Researcher: The binder covers a patch of helices, loops and strand on archease from Bradyrhizobium, possibly just one domain of that protein.

Target sequence: MRAPPAARGAGFAGFEILEHPADAKLRARGATLEELFAHAAEGLMSYLFGGATPQAQPGQTETIRIDAPDLEALLVDWLSELLYRATAEHRAYVDFRIIEICEHKLIASARTVSSEAIDDIKAITHHELSIRRQNGGWEASIVFDI

Starting minibinder sequence: VIEELRKELKAAEKIYRHAMNYFRQSTEYMEEKRRERAAAGAASGNSPESLPELIPFAESVKQYNEGRRERLEKFKRKRKAAKAELRAAERQ

A model of the two together, with the target as the first chain:
Amino acid sequence: MRAPPAARGAGFAGFEILEHPADAKLRARGATLEELFAHAAEGLMSYLFGGATPQAQPGQTETIRIDAPDLEALLVDWLSELLYRATAEHRAYVDFRIIEICEHKLIASARTVSSEAIDDIKAITHHELSIRRQNGGWEASIVFDI
Amino acid sequence: VIEELRKELKAAEKIYRHAMNYFRQSTEYMEEKRRERAAAGAASGNSPESLPELIPFAESVKQYNEGRRERLEKFKRKRKAAKAELRAAERQ
């Protein structure tokens, strides 16, 4: 028998990382698009910084704005921007709050915490990318090239 | 101090490589999506589904690709600056 389902919140909301020898796959769920994108960001941070996101130290709040031609590109750009910022500043991002989201636009805030990444990602990819409605909510899958 | 600058250069190089890979993948992906929309429009009589009309979508793709190119150039400049700073510190 495989390990119990790694889903956080059995059957919806949350995220899970599915690892493979050459890549990692993020699955995220949310009752709303806001929750979906926040959970995806949390999954990215969990991968980069080691499972438990550091708890609140006082930190700078940053606003992130993304425009994209469709929802899939929006998700990839969202995670890519977070990857760029986290790498450049040696910081984890926590306390994601999605202020506004539609198919073409995301405005969010997050707080930074000094931290060093324990893993690396070469690219956020479009491979096996999906975003769909499921069970009255949303589910997304996206592959990290590692 | 030298080790810190080396670490920062390594980070800038990672970011630049990621931006290059992303720009290439994103350009190929968006071009494919544009072709799919054009083919679907020709087959179905041009009803857009969940996105704006074909012309606004093509313009949105163009702006998106230009934004990614600008970001790539930004990271290229940051890598260059980090390298210069390390070189200067190594001379001192």
């Amino acid at each position: 028998m495989r390990a119990p389902p790694a889903a956080r919140g059995a059957g919806f909301a949350g995220f899970e990382i599915l690892e493979h020898p050459a890549d990692a796959k993020l699955r995220a769920r949310g009752a709303t698009l806001e929750e979906l994108f926040a959970h995806a960001a949390e999954g990215l941070m969990s991968y980069l910084f080691g499972g438990a996101t550091p708890q609140a130290q006082p930190g700078q709040t940053e606003t992130i704005r993304i425009d994209a031609p469709d929802l899939e590109a929006l998700l990839v750009d969202w995670l890519s921007e977070l990857l760029y910022r986290a790498t450049a500043e040696h910081r984890a991002y926590v306390d994601f709050r999605i202020i506004e989201i539609c198919e073409h636009k995301l405005i969010a805030s997050a707080r930074t915490v000094s931290s060093e990444a324990i893993d690396d990602i070469k690219a956020i990819t479009h491979h096996e990318l999906s975003i769909r409605r499921q069970n009255g909510g949303w589910e997304a899958s996206i592959v990290f090239d590692i | 101090v030298i080790e810190e600058l080396r670490k920062e250069l390594k980070a800038a190089e990672k970011i630049y490589r990621h931006a290059m890979n992303y720009f290439r993948q994103s350009t190929e992906y968006m071009e494919e999506k544009r072709r799919e929309r054009a083919a679907a429009g020709a087959a179905s009589g041009n009803s857009p589904e969940s996105l704006p009309e074909l012309i606004p979508f093509a313009e949105s793709v163009k702006q998106y690709n230009e934004g990614r190119r600008e970001r790539l150039e930004k990271f290229k400049r940051k890598r260059k600056a980090a390298k210069a700073e390390l070189r200067a510190a190594e001379r001192q």

What is that surface like?

Modeller: The binder lays two helices across it. The target offers nonpolar footholds at P69, L83, Y84 and A88, among the acids D70, D77, E81 and D120. All structures and binding outcomes here are computer predictions, not measurements. Each variant changes the binder and is compared with the parent sequence, the best design so far.

Researcher: What does K7Q/A11Y do in helix 1?

Modeller: It is predicted to weaken binding. Q7 gives up lysine's salt bridge to target E116, while the much larger Y11 rests against target H90 instead of T87. Either could be responsible.

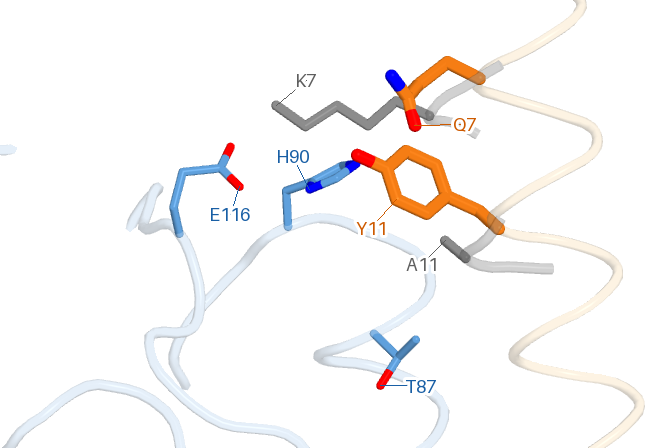
A11Y and K7Q near target T87, H90 and E116, with old side chains gray, new ones orange and target residues blue. Only one of the repeated predictions is pictured each time, with dashes for its possible hydrogen bonds; a bond that most other predictions lack is treated as absent in the text.

Researcher: And E8D/Y29Q in helix 1, with Y64L in helix 2?

Modeller: This variant is far less likely to bind, by the model. Its placement is too uncertain to read new contacts. In the parent, E8 hydrogen-bonds to target H90, Y29 touches target H126, and Y64 covers target A68, P69 and A73 while bonding to D77.

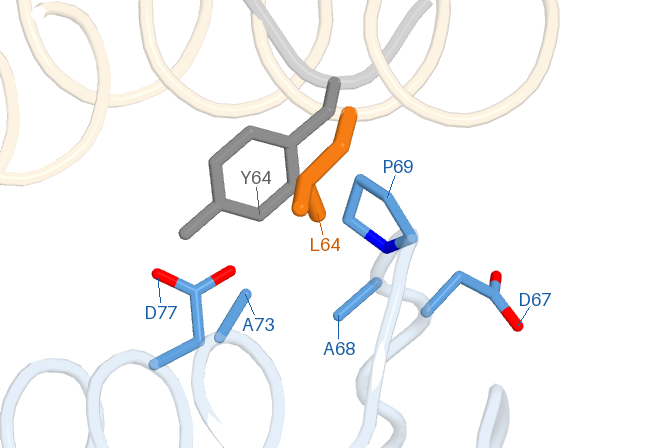
Y64L overlaid on the parent pose, near target P69, A73 and D77.

Researcher: What about Y29W/K33E in helix 1 and R68H in helix 2?

Modeller: Binding is predicted to be severely impaired, again without a reliable arrangement. Charge may matter: R68 had a salt bridge to target D77, and E33 puts an acid where lysine grazed target D70.

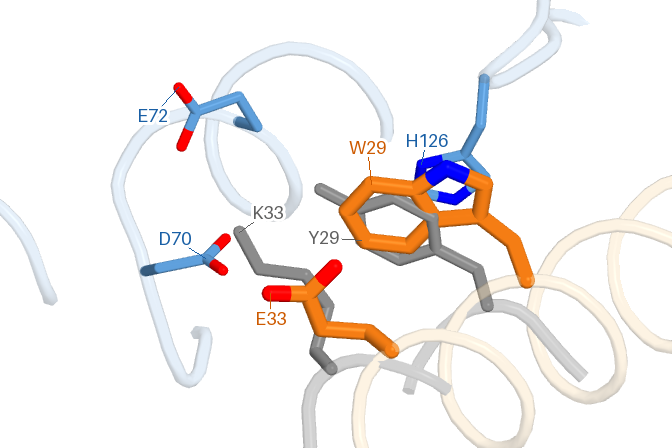
Y29W and K33E with target D70, E72 and H126.

Researcher: How does R24K/F57Y fare?

Modeller: It is predicted to strengthen binding and becomes the parent sequence. Y57, in helix 2, keeps a ring against target P69 and adds a hydrogen bond to D70. That hydroxyl is the likely benefit, since position 24 in helix 1 has no lasting target contact either way. Binder K7 loses its salt bridge.

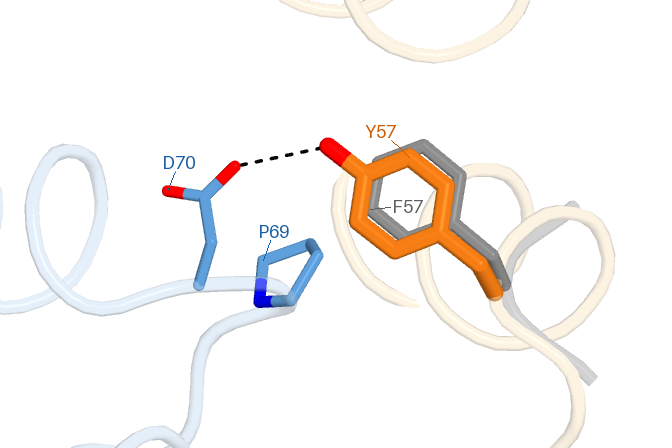
F57Y beside target P69 and D70.

Researcher: What happens with Y22L/Y57L/Y64F?

Modeller: The model predicts weaker binding. Three hydroxyls go, taking hydrogen bonds from Y22 in helix 1 and Y64 to target D77, and from Y57 to target D70. F64 still covers the target's P69 patch, but both leucines make only glancing contact.

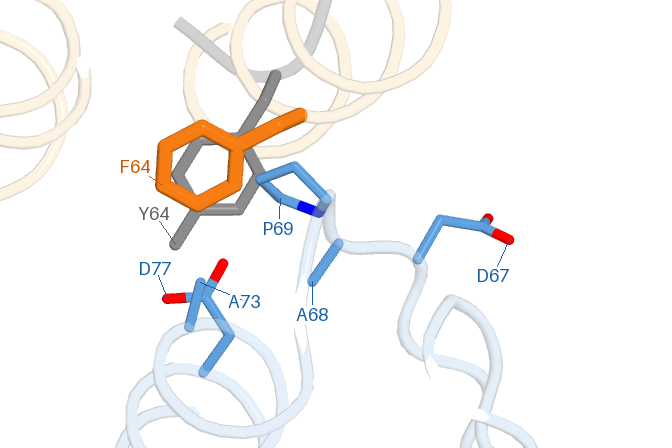
Y64F near target A68, P69, A73 and D77.

Researcher: And Q25A in helix 1 with R68E?

Modeller: The pair is predicted to be tolerated, with little change, so the parent stays. A25 loses glutamine's contact with target T125 and its bond to the H126 backbone. E68 swaps a salt bridge for a like charge near target D77. The contacts don't explain why this costs so little.

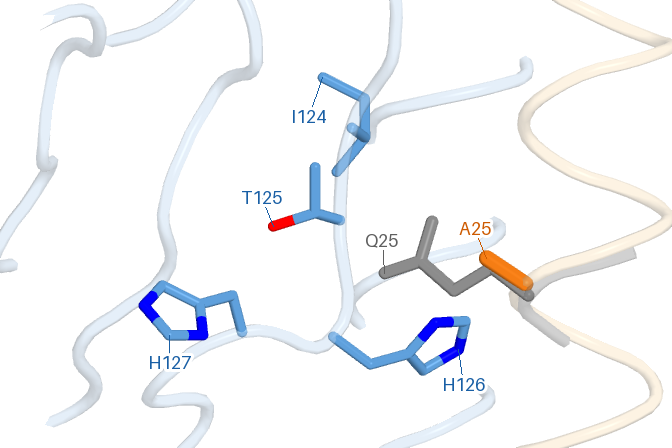
Q25A beside target T125 and H126.

Researcher: What comes of K7R/H18Q in helix 1?

Modeller: It is predicted to improve binding, and both replacements carry forward. R7 leans on target H90, as lysine does in the parent. Q18 keeps histidine's contact with target L83 and its bond to the I121 backbone, trading K122 for Y84 and a hydrogen bond to T87. An amide that can both donate and accept bonds plausibly suits this spot.

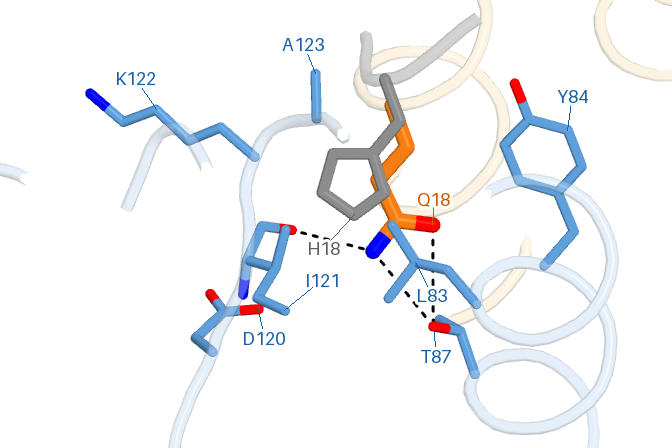
H18Q among target L83, Y84, T87, I121 and K122.

Researcher: How about Y29W/Y57D/S60A?

Modeller: That is predicted to be damaging. W29 spreads beyond target H126 to E72, A73 and L129, but D57 and A60 in helix 2 both let go of target P69, and the D70 bond disappears. Those losses may outweigh the larger ring's reach.

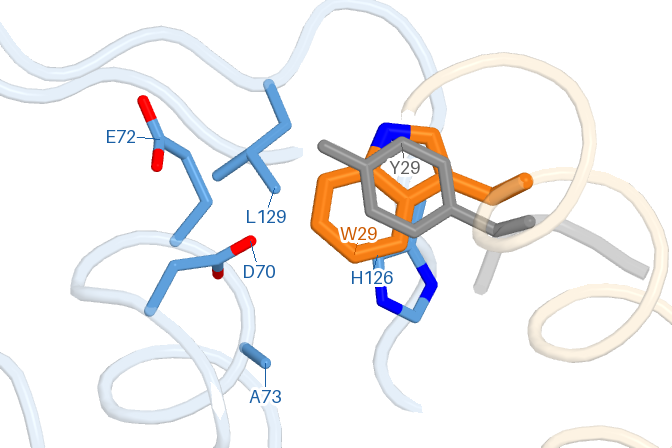
Y29W with target E72, A73, H126 and L129.

Researcher: And R7K/Q18E?

Modeller: The prediction is much weaker binding. K7 leaves target H90, and E18 merely brushes target K122. Glutamate has glutamine's shape but is charged and cannot donate a side-chain hydrogen bond, which may explain the lost network. Binder K14, I15 and A19 also shed contacts.

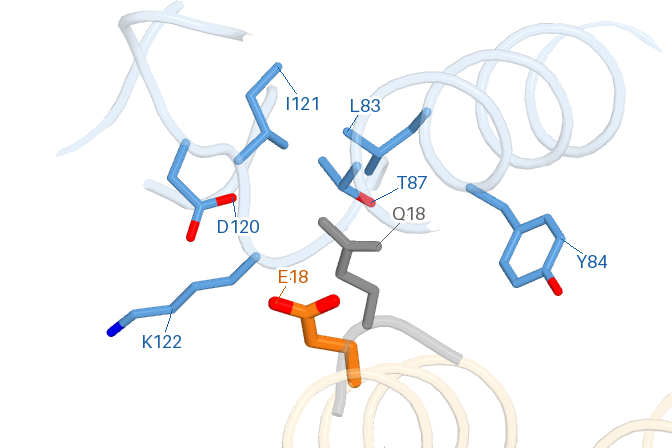
Q18E near target T87, I121 and K122.

Researcher: What of S26P/Y29R in helix 1, with R71E in helix 2?

Modeller: Together they are predicted to be very damaging. R29 gains a salt bridge to target D70, and both it and P26 touch target H126. However, proline tends to disrupt helices, and E71 forfeits arginine's salt bridge to target E81. Either could cancel the gains.

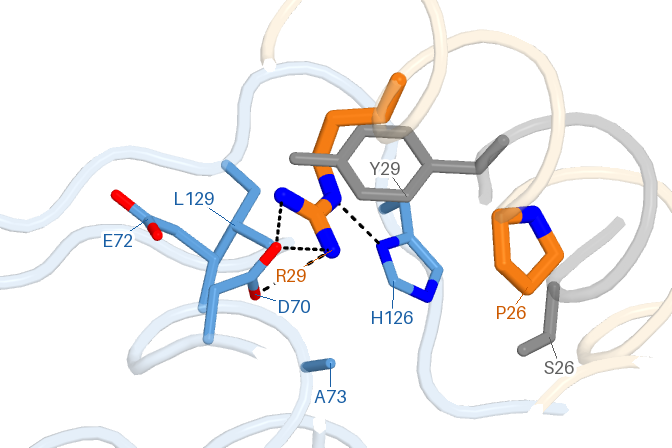
Y29R and S26P near target D70 and H126.

Researcher: Where does R7F/A19N/Y57S land?

Modeller: It is much less likely to bind, by the model. F7 still meets target H90, but N19 in helix 1 loses alanine's contact with target Y84. S57 holds neither P69 nor D70 on the target, and binder S60 and V61 leave P69 too. Serine is probably too short here.

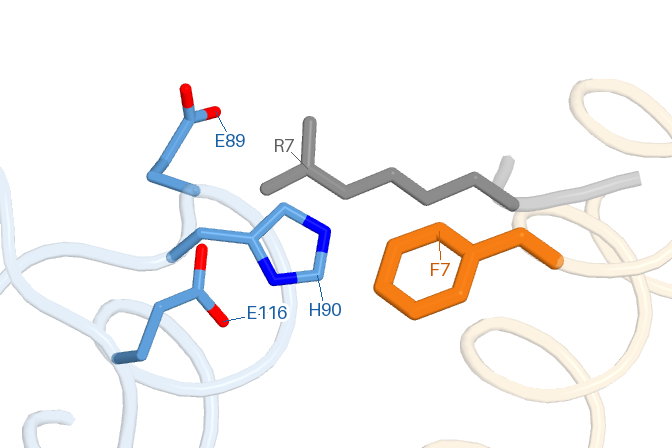
R7F with target E89, H90 and E116.

Researcher: And K14R in helix 1 with F75V in helix 2?

Modeller: These are predicted to weaken binding sharply. R14 keeps the salt bridge to target D120 but loses T87. The smaller V75 still touches target Y84, while binder Q18 and A19 no longer do. The fit around that ring may be sensitive to side-chain shape.

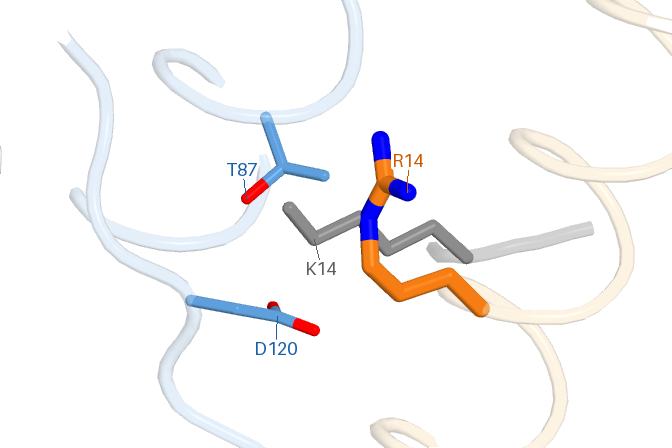
K14R beside target T87 and D120.

Researcher: What does R7H/Q18G give?

Modeller: A large predicted loss of binding. H7 drops the contact with target H90, and G18 has no side chain to bond to target T87 or I121. This echoes the Q18E variant, though both also change position 7.

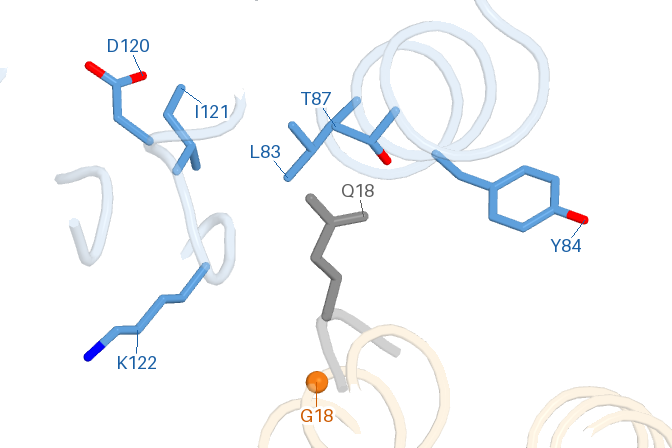
Q18G near target L83, Y84, T87 and I121.

Researcher: What about K14H/Q25T/S26H, all in helix 1?

Modeller: The variant is predicted to impair binding. T25 and H26 both hydrogen-bond to target H126, but H14 reduces the salt bridge with target D120 to a hydrogen bond and loses T87. Binder Q18 and A19 again leave target Y84. Extra bonds at H126 apparently don't compensate.

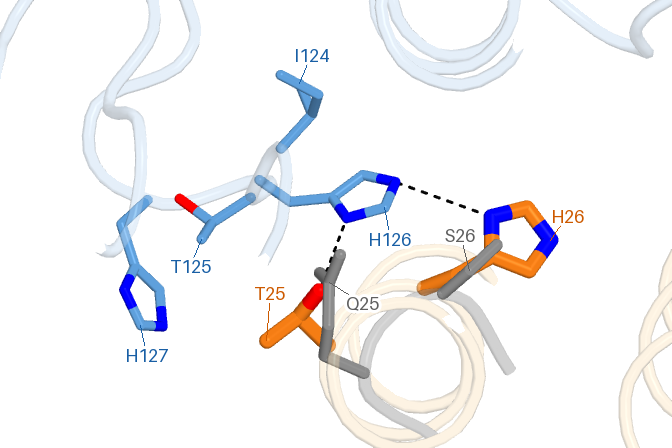
Q25T and S26H beside target T125 and H126.

Researcher: And Y22G/Q25H?

Modeller: Predicted binding is about unchanged, and the parent is kept. H25 stays against target T125, but G22 abandons tyrosine's contacts with target V76, S80 and H126 and its bond to D77. The contacts offer no explanation for this tolerance.

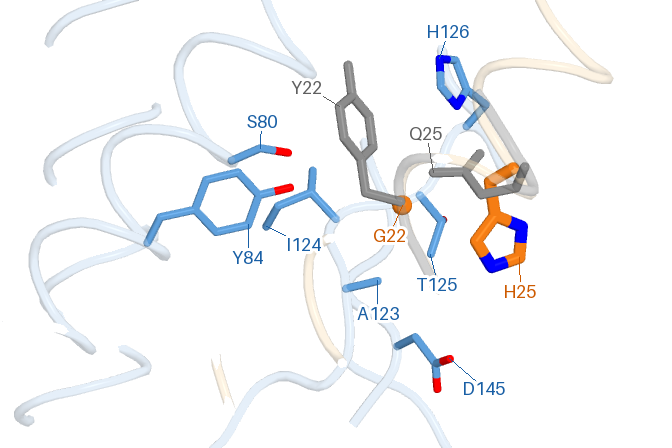
Y22G and Q25H near target S80, I124, T125 and H126.

Researcher: How does A11T/I15V/Y64N fare?

Modeller: It is predicted to be advantageous and becomes the parent sequence. In helix 1, T11 reaches target A88 and H90, where alanine only grazed T87. V15 keeps target T87 and A88 but leaves Y84, which binder Y22 and R71 now touch. N64 covers less than tyrosine, yet retains target P69 and hydrogen-bonds to D77. Smaller side chains may let the helices settle better, though no single replacement can be credited.

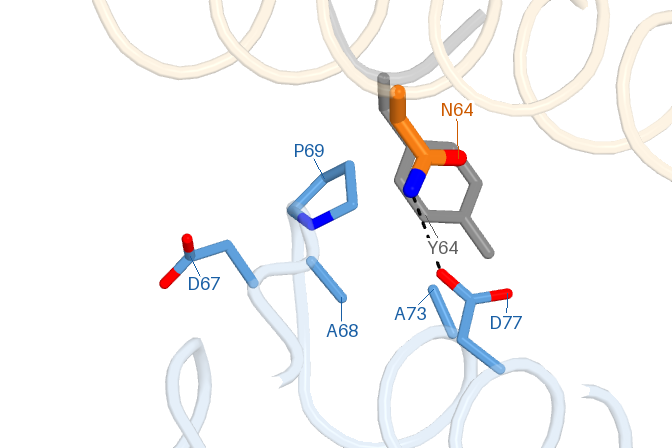
Y64N near target P69, A73 and D77.

Researcher: Which design is best overall?

Modeller: That one, carrying K7R/A11T/I15V/H18Q/R24K/F57Y/Y64N. It is predicted to bind far better than the start, with a confidently modelled interface.

Final sequence: VIEELRRELKTAEKVYRQAMNYFKQSTEYMEEKRRERAAAGAASGNSPESLPELIPYAESVKQNNEGRRERLEKFKRKRKAAKAELRAAERQ

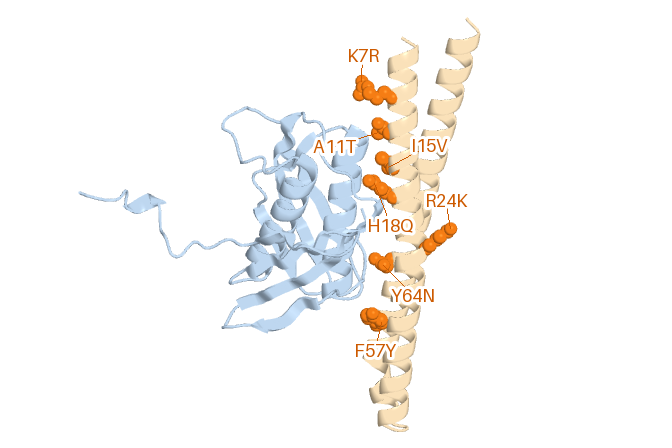
The final complex, with the target pale blue, the binder pale orange and side chains that differ from the start as orange spheres.

Researcher: So what does this target want from a binder?

Modeller: The predictions favor a close fit around target Y84, T87 and A88: compact side chains at binder positions 11, 15 and 19, glutamine at 18 and phenylalanine at 75. Around target P69, they favor tyrosine at binder 57, supported by S60 and V61. The target's acids pair with binder K14 at D120, R71 at E81, and the hydrogen-bond donors Y57 at D70 and N64 at D77.

Binder positions 22, 25 and 68 appear more forgiving, and extra contacts near target H126 bring no net predicted gain in the variants that make them. The predictions argue against glutamate or glycine at binder 18, losing the ring at 57, replacing lysine 14, proline at 26 and an acid at 71. Each was seen only alongside other replacements, so these cautions remain inferences.